Mutating a minibinder against adenylate cyclase Cya3

The starting design is a minibinder of 63 residues, folded into three helices that all reach the target. That target is adenylate cyclase Cya3 from Roseobacteraceae, possibly just one domain of it.

Target sequence: MGWLEVYADRPAEAFGHFEHAMRLSPLDPMNFNNLVGMASAHQISGGYGASADLFLRALMERPSAFWIHRNLAPALLAAGRIDEAEVSKAALLKAYPDMTIRRYKEAMVFSPQALEGFSVYLRKLGIPEE

Starting binder sequence: SSEKIRELRELRREIKEILDRNGAGNLSDDDYEEIYRIMEKIAEIIGEDDPDYALHRLQNILA

Modelled complex:
Amino acid sequence: MGWLEVYADRPAEAFGHFEHAMRLSPLDPMNFNNLVGMASAHQISGGYGASADLFLRALMERPSAFWIHRNLAPALLAAGRIDEAEVSKAALLKAYPDMTIRRYKEAMVFSPQALEGFSVYLRKLGIPEE
Amino acid sequence: SSEKIRELRELRREIKEILDRNGAGNLSDDDYEEIYRIMEKIAEIIGEDDPDYALHRLQNILA
């Protein structure tokens, strides 16, 4: 259960599931999902650089997956990759022009603690609270 | 349909309540079972075979 473990703040277990799934089926179209899952697990455990790299790999596979920027933009800023974070923020607002922190937290199923952690960086990027 | 969207919003709300109840890192086995049953309902509504993947997809469907 990879995603359930992410949302339950169990990133080590989540990462293990996604990594194992990739090993068993390396040509599976679901490998995009495994990349995003592993990136999310790294993000909630504070591995922001690894998280950003995995989200960027996922976008290379599926450039139209604009929803990834909801996680990528804050991960990039948290990793100190400021110029990349601003580029990701621009893509985020193009996809979600009415985004606020409140709407972000409502839409996402991450724990309240994880969402507040991501929101610190979204606020620094200039995303409004309401 | 609007009925399906309303049902999915309620299921999302239910999962979030369970995750908030005792803190996400402190979920009991009963909490995990309850969440999994909700994930199965989501999967059935959206036509997804994998309940775990269905939960992830919900964020993109309801965004």

On the binder's first helix, R12 and K16 hydrogen-bond to the target backbone around K105 to M108. On the second, Y32, I35, Y36 and M39 cover the beginning of the target chain, including its M1, L4 and A8. On the third, D52 meets the target backbone from G2 to L4, while L55, H56, Q59 and N60 lie along the target's Y7, W67 and R70.

All structures and changes in binding described here come from computation, and none has been measured. Each mutant is made from the best binder so far, called the incumbent, and compared with it.

What happens when I35Y puts an aromatic ring on the second helix?

Prediction: The mutation is predicted to destabilize the complex greatly, and the starting design remains the incumbent. Tyrosine touches target L4 as isoleucine does, but binder Y36 and M39 lose target M1, and binder A24 leaves target A8. Despite some new contacts elsewhere, the ring probably takes up too much room for its neighbours to settle.

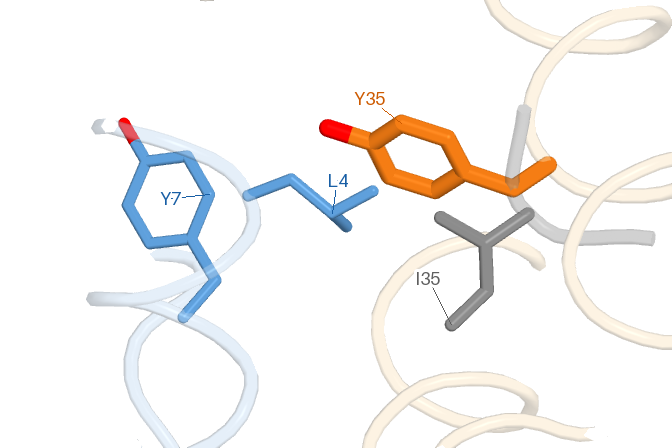
I35Y near target L4 and Y7, with the old side chain in gray, the new one in orange and target residues in blue. Throughout, dashed lines are the polar contacts of just the one model drawn; the text counts only contacts that most of the models share.

How does N60I, near the end of the third helix, affect binding?

Prediction: Predicted binding is improved, and this mutant becomes the incumbent. Asparagine rests against target W67 and hydrogen-bonds to target R70. Isoleucine gives up the bond and keeps the tryptophan contact. A nonpolar side chain covering the indole ring is apparently worth more here than a hydrogen bond that must compete with water.

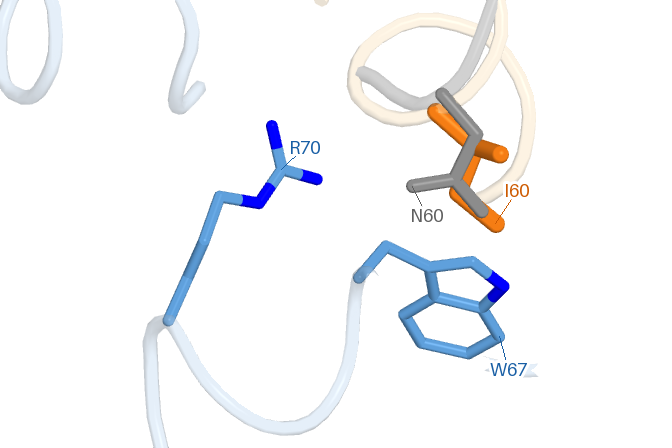
N60I with target W67 and R70.

What follows from L55V and I60V together, both on the third helix?

Prediction: Predicted binding is reduced, so neither is kept. Binder V55 still meets target Y7 and adds target V109, and binder V60 stays against target W67. The shorter side chains may cover these aromatic rings less fully, though the cost cannot be assigned to either mutation.

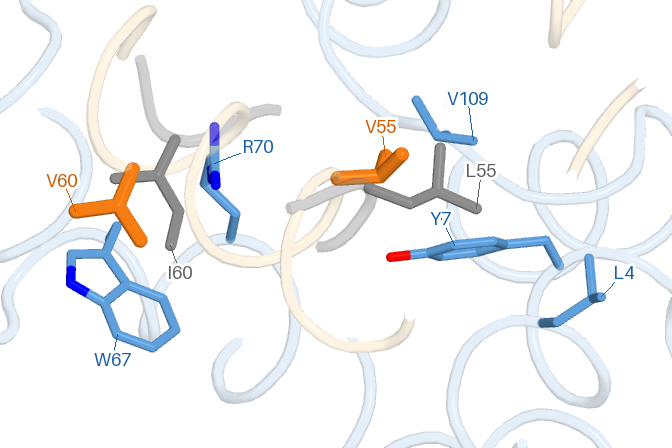
L55V and I60V among target L4, Y7, W67, R70 and V109.

How does the binder respond to D20N on the first helix with D52E on the third?

Prediction: The pair is predicted to destabilize the complex and is dropped. Binder N20 keeps the contact with target P112. Binder D52 hydrogen-bonds to the backbone of target G2, W3 and L4, as aspartate often does when capping a helix. Glutamate shifts those bonds to target M1, G2 and W3 and lies less closely against the helix. A displaced cap is a plausible cause, but D20N may contribute.

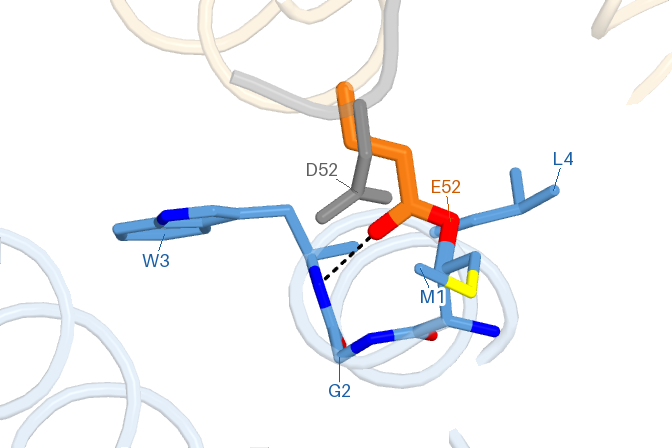
D52E beside target M1, G2, W3 and L4.

What comes of pairing I15V on the first helix with I35L on the second?

Prediction: Together they are predicted to stabilize the complex, and the new incumbent carries both along with N60I. Binder position 15 makes no lasting contact with the target as either residue, and leucine at 35 meets target L4 just as isoleucine does. The contacts therefore do not explain the gain. Leucine's shape might fit better, or valine might adjust the binder's own core.

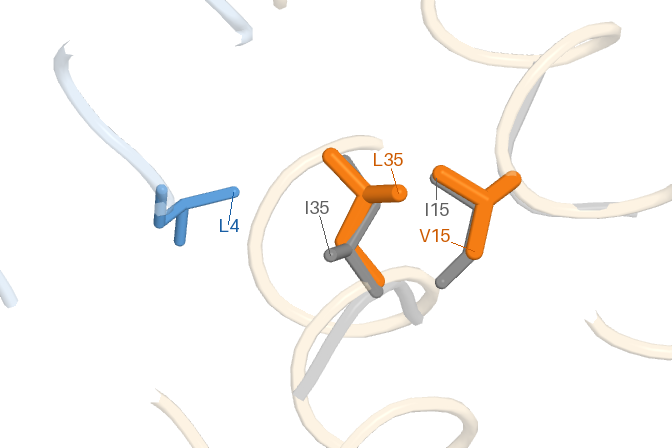
I35L and I15V, with target L4.

What does A63L do at the tail of the binder?

Prediction: Predicted binding is essentially unchanged, and the incumbent stands. Alanine only grazes target R70 and Y96. Leucine makes fuller contact with that tyrosine, and binder L55 takes over from binder R12 against target V109. An added contact at a chain end, which is likely mobile, seems to bring little.

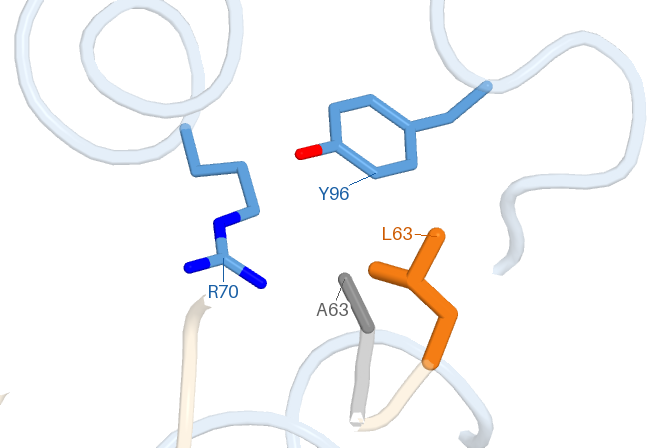
A63L next to target R70 and Y96.

How does L27A, in the loop between the first two helices, fare?

Prediction: It is predicted to destabilize the complex, so leucine stays. That leucine hardly reaches target A8, whereas with alanine the binder backbone hydrogen-bonds to target R10, and binder Y32 leans on the same arginine. These gains do not account for the outcome. Leucine may instead help hold the binder's loop in shape.

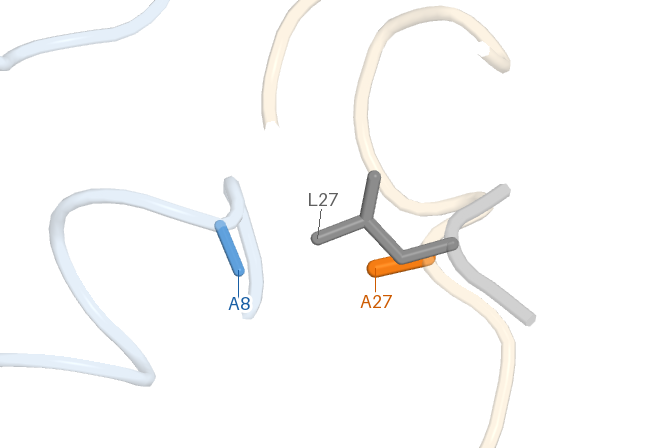
L27A near target A8.

What is the effect of Y32M on the second helix?

Prediction: This mutant has reduced predicted binding and is set aside. Tyrosine lies over target L4 and A8 and hydrogen-bonds to target R10. Methionine touches the same residues without that bond, and binder L55 moves from target L4 to target V109. The site appears to favor a rigid ring with a polar tip over a flexible nonpolar chain.

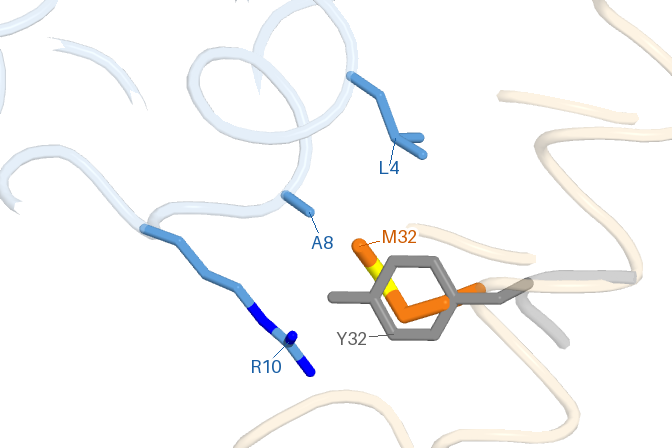
Y32M against target L4, A8 and R10.

What if the third helix carries L55A?

Prediction: Predicted binding is sharply reduced, and the incumbent keeps its leucine, which spans target L4 and Y7. Alanine reaches only the tyrosine. That ring's hydrogen bonds also change, passing from the side chains of binder H56 and Q59 to the binder backbone at 55 and 56. Leucine probably both fills a nonpolar space and positions target Y7 for its polar partners.

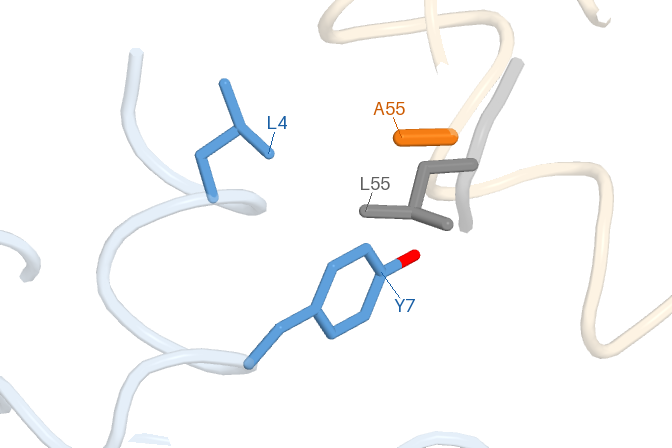
L55A with target L4 and Y7.

Where does R12Y on the first helix lead?

Prediction: A large destabilization of the complex is predicted, and the mutation is discarded. Arginine stretches along target E106, A107 and V109. Tyrosine hydrogen-bonds to the backbone of target A107 and V109 but loses E106, while binder L55 comes off target L4 and the backbone of binder Q59 releases target R70. The new bonds evidently do not replace a long, positive side chain beside an acidic residue.

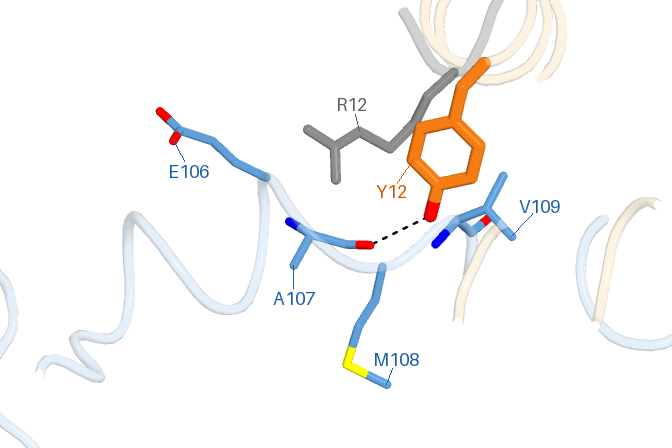
R12Y alongside target E106, A107, M108 and V109.

How do K16E on the first helix and A24G in the following loop act together?

Prediction: They greatly reduce predicted binding, and neither is carried forward. Binder K16 hydrogen-bonds to the backbone of target K105 and M108 and contacts target E106. Glutamate cannot donate to backbone carbonyls and only brushes this site. Glycine nearly loses alanine's contact with target D9, and binder Q59 loses its bond to target V109. Charge reversal is a likely culprit, though a looser loop could share the blame.

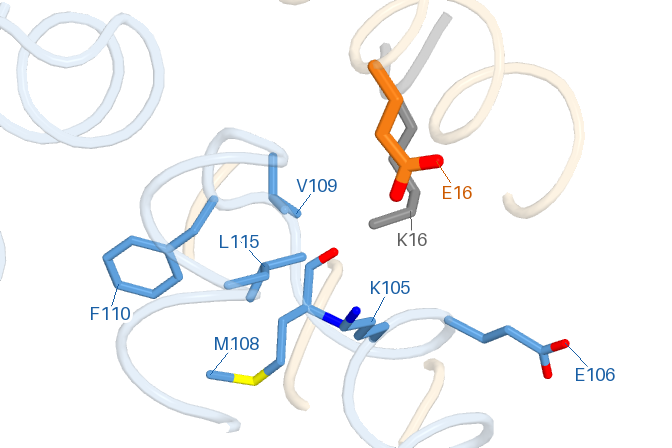
K16E facing target K105, E106, M108 and V109.

And what about K16M combined with L27A?

Prediction: This combination is predicted to destabilize the complex severely, leaving the incumbent in place. Methionine lies against target V109 and P112, while binder R12 takes up lysine's bonds to target K105 and M108. Binder A27 again bonds through its backbone to target R10, and binder D52 loses its bonds to target G2 and W3. L27A alone costs less, which suggests that losing the lysine's charged amine adds to the damage.

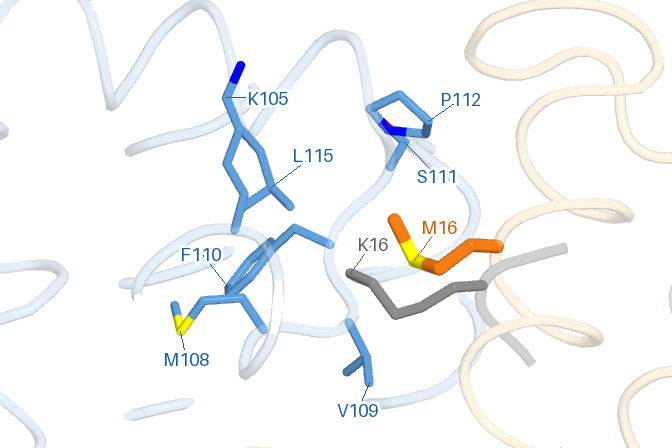
K16M near target K105, M108, V109 and P112.

What results when L27A and A63L appear in one mutant?

Prediction: Predicted binding is reduced, and the pair is not adopted. Binder L63 now reaches target R70, Y96 and A107, well beyond alanine's light touch, and the backbone of binder A27 bonds to target R10. The outcome resembles that of L27A alone, so the extra contact at the tail does not appear to offset the loop mutation.

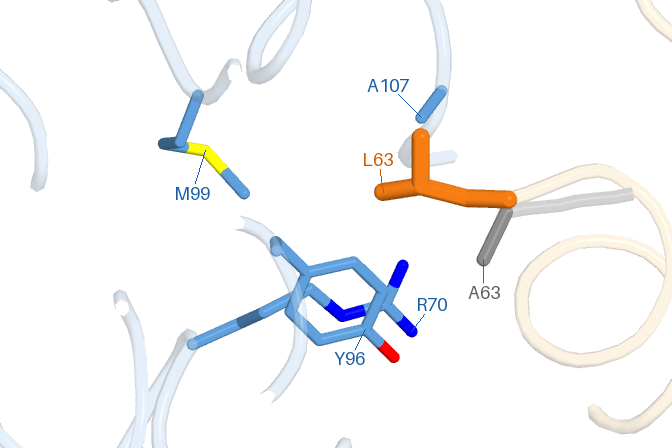
A63L among target R70, Y96, M99 and A107.

What does R12V do on the first helix?

Prediction: Valine brings a large drop in predicted binding, so arginine is retained. The short side chain loses target E106 and A107 and scarcely reaches target V109. Binder K16 gains a bond to the backbone of target E106, but binder L55 slips off target L4. As with tyrosine, the loss of arginine's reach and charge is a reasonable explanation.

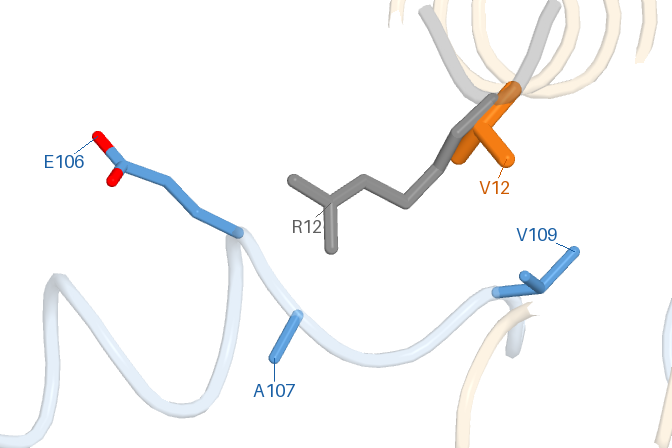
R12V with target E106, A107 and V109.

How does D20V, further along the same helix, compare?

Prediction: It leaves predicted binding about the same and does not displace the incumbent. Valine sits against target P112 as aspartate does. Binder Y32 gains a bond to target E5 while losing target A8, and binder R12 loses target V109. The proline contact does not seem to need a charge.

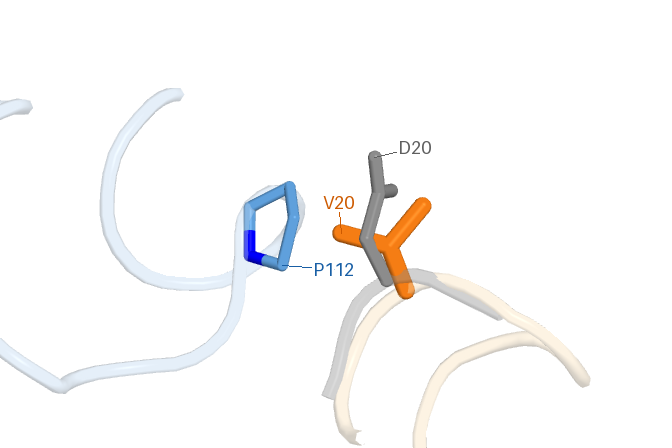
D20V beside target P112.

What happens with R12K on the first helix and Y36V on the second?

Prediction: The complex is predicted to be destabilized, and both mutations are left behind. Lysine keeps the positive charge, touches target V109 and hydrogen-bonds to the backbone of target E106 and A107. Valine, like tyrosine, contacts target M1. However, binder Y32 loses target A8 and R10, and binder L55 loses target L4. The drop is milder than with R12Y or R12V, consistent with charge helping, but the two mutations cannot be separated.

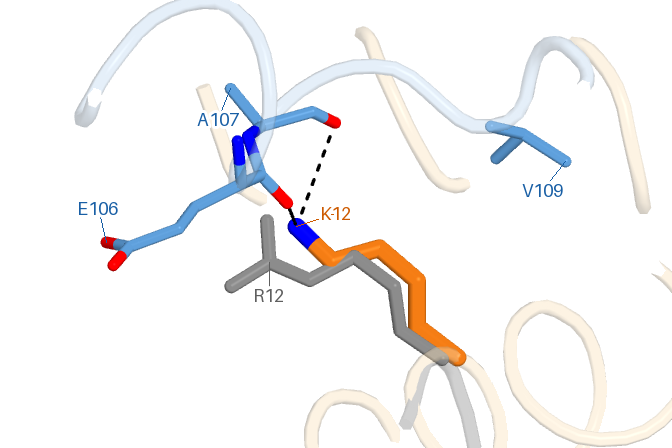
R12K next to target E106, A107 and V109.

How is M39I received on the second helix?

Prediction: Predicted binding is greatly reduced, and methionine stays. Both side chains touch target L4, but with isoleucine binder L55 no longer does. That is a small change for so large an effect. Branching close to the backbone may disturb a cluster that the slender, flexible methionine fits into.

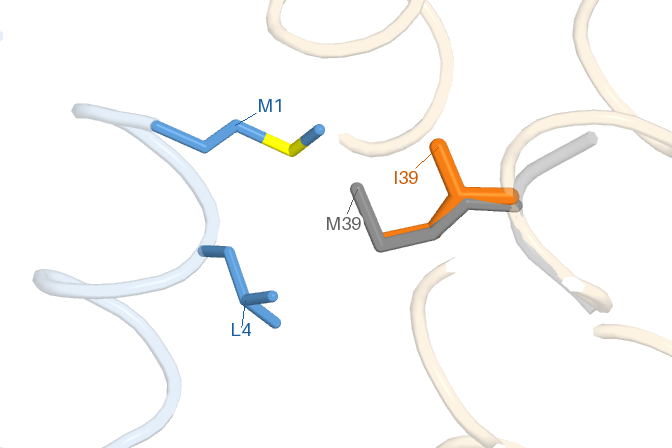
M39I near target M1 and L4.

What does L55E mean for the third helix?

Prediction: It is predicted to destabilize the complex greatly, and the incumbent is unchanged. The mutant cannot be placed reliably on the target, so its contacts are unknown. Since leucine lies against target L4 and Y7, burying a charge there would probably be costly.

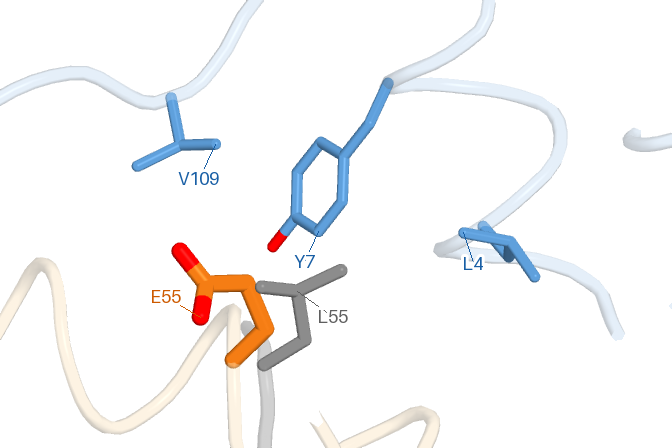
L55E with target L4, Y7 and V109.

The best design overall carries I15V, I35L and N60I. Its predicted binding is improved over the start, and its interface is modelled with confidence.

Final binder sequence: SSEKIRELRELRREVKEILDRNGAGNLSDDDYEELYRIMEKIAEIIGEDDPDYALHRLQIILA

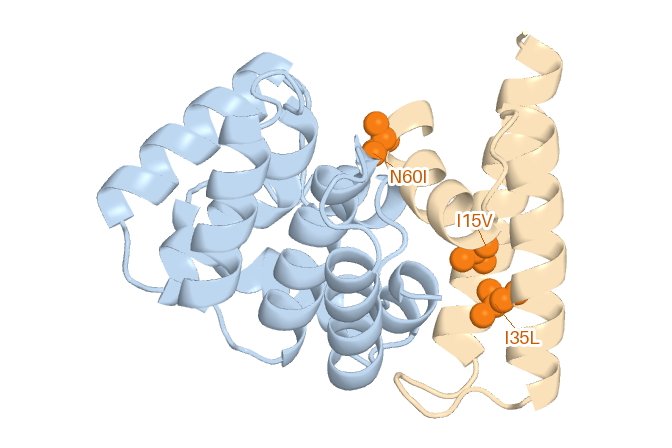
The whole final complex, with the target in pale blue, the binder in pale orange and the side chains that differ from the start as orange spheres.

What does this target want from a binder?

The predictions favor a closely fitted nonpolar cluster around target L4 and Y7, made of binder L55, M39 and L35, the last adopted together with V15. Shrinking or charging position 55, isoleucine at 39 and tyrosine at 35 all carry large predicted costs. Against target W67, isoleucine at binder position 60 is favored over asparagine.

Around this cluster, the predictions favor long, positive side chains at binder positions 12 and 16, facing target K105 to V109, and tyrosine at 32 to reach target R10. Aspartate at 52 appears suited to capping the target's first helix, although the evidence there and at 16 comes from paired mutations. Binder H56 and Q59 hydrogen-bond to target Y7 but are never varied. Binder positions 20 and 63 tolerate the nonpolar replacements tried, without predicted gain, while L27 is best left intact despite its slight contact with the target.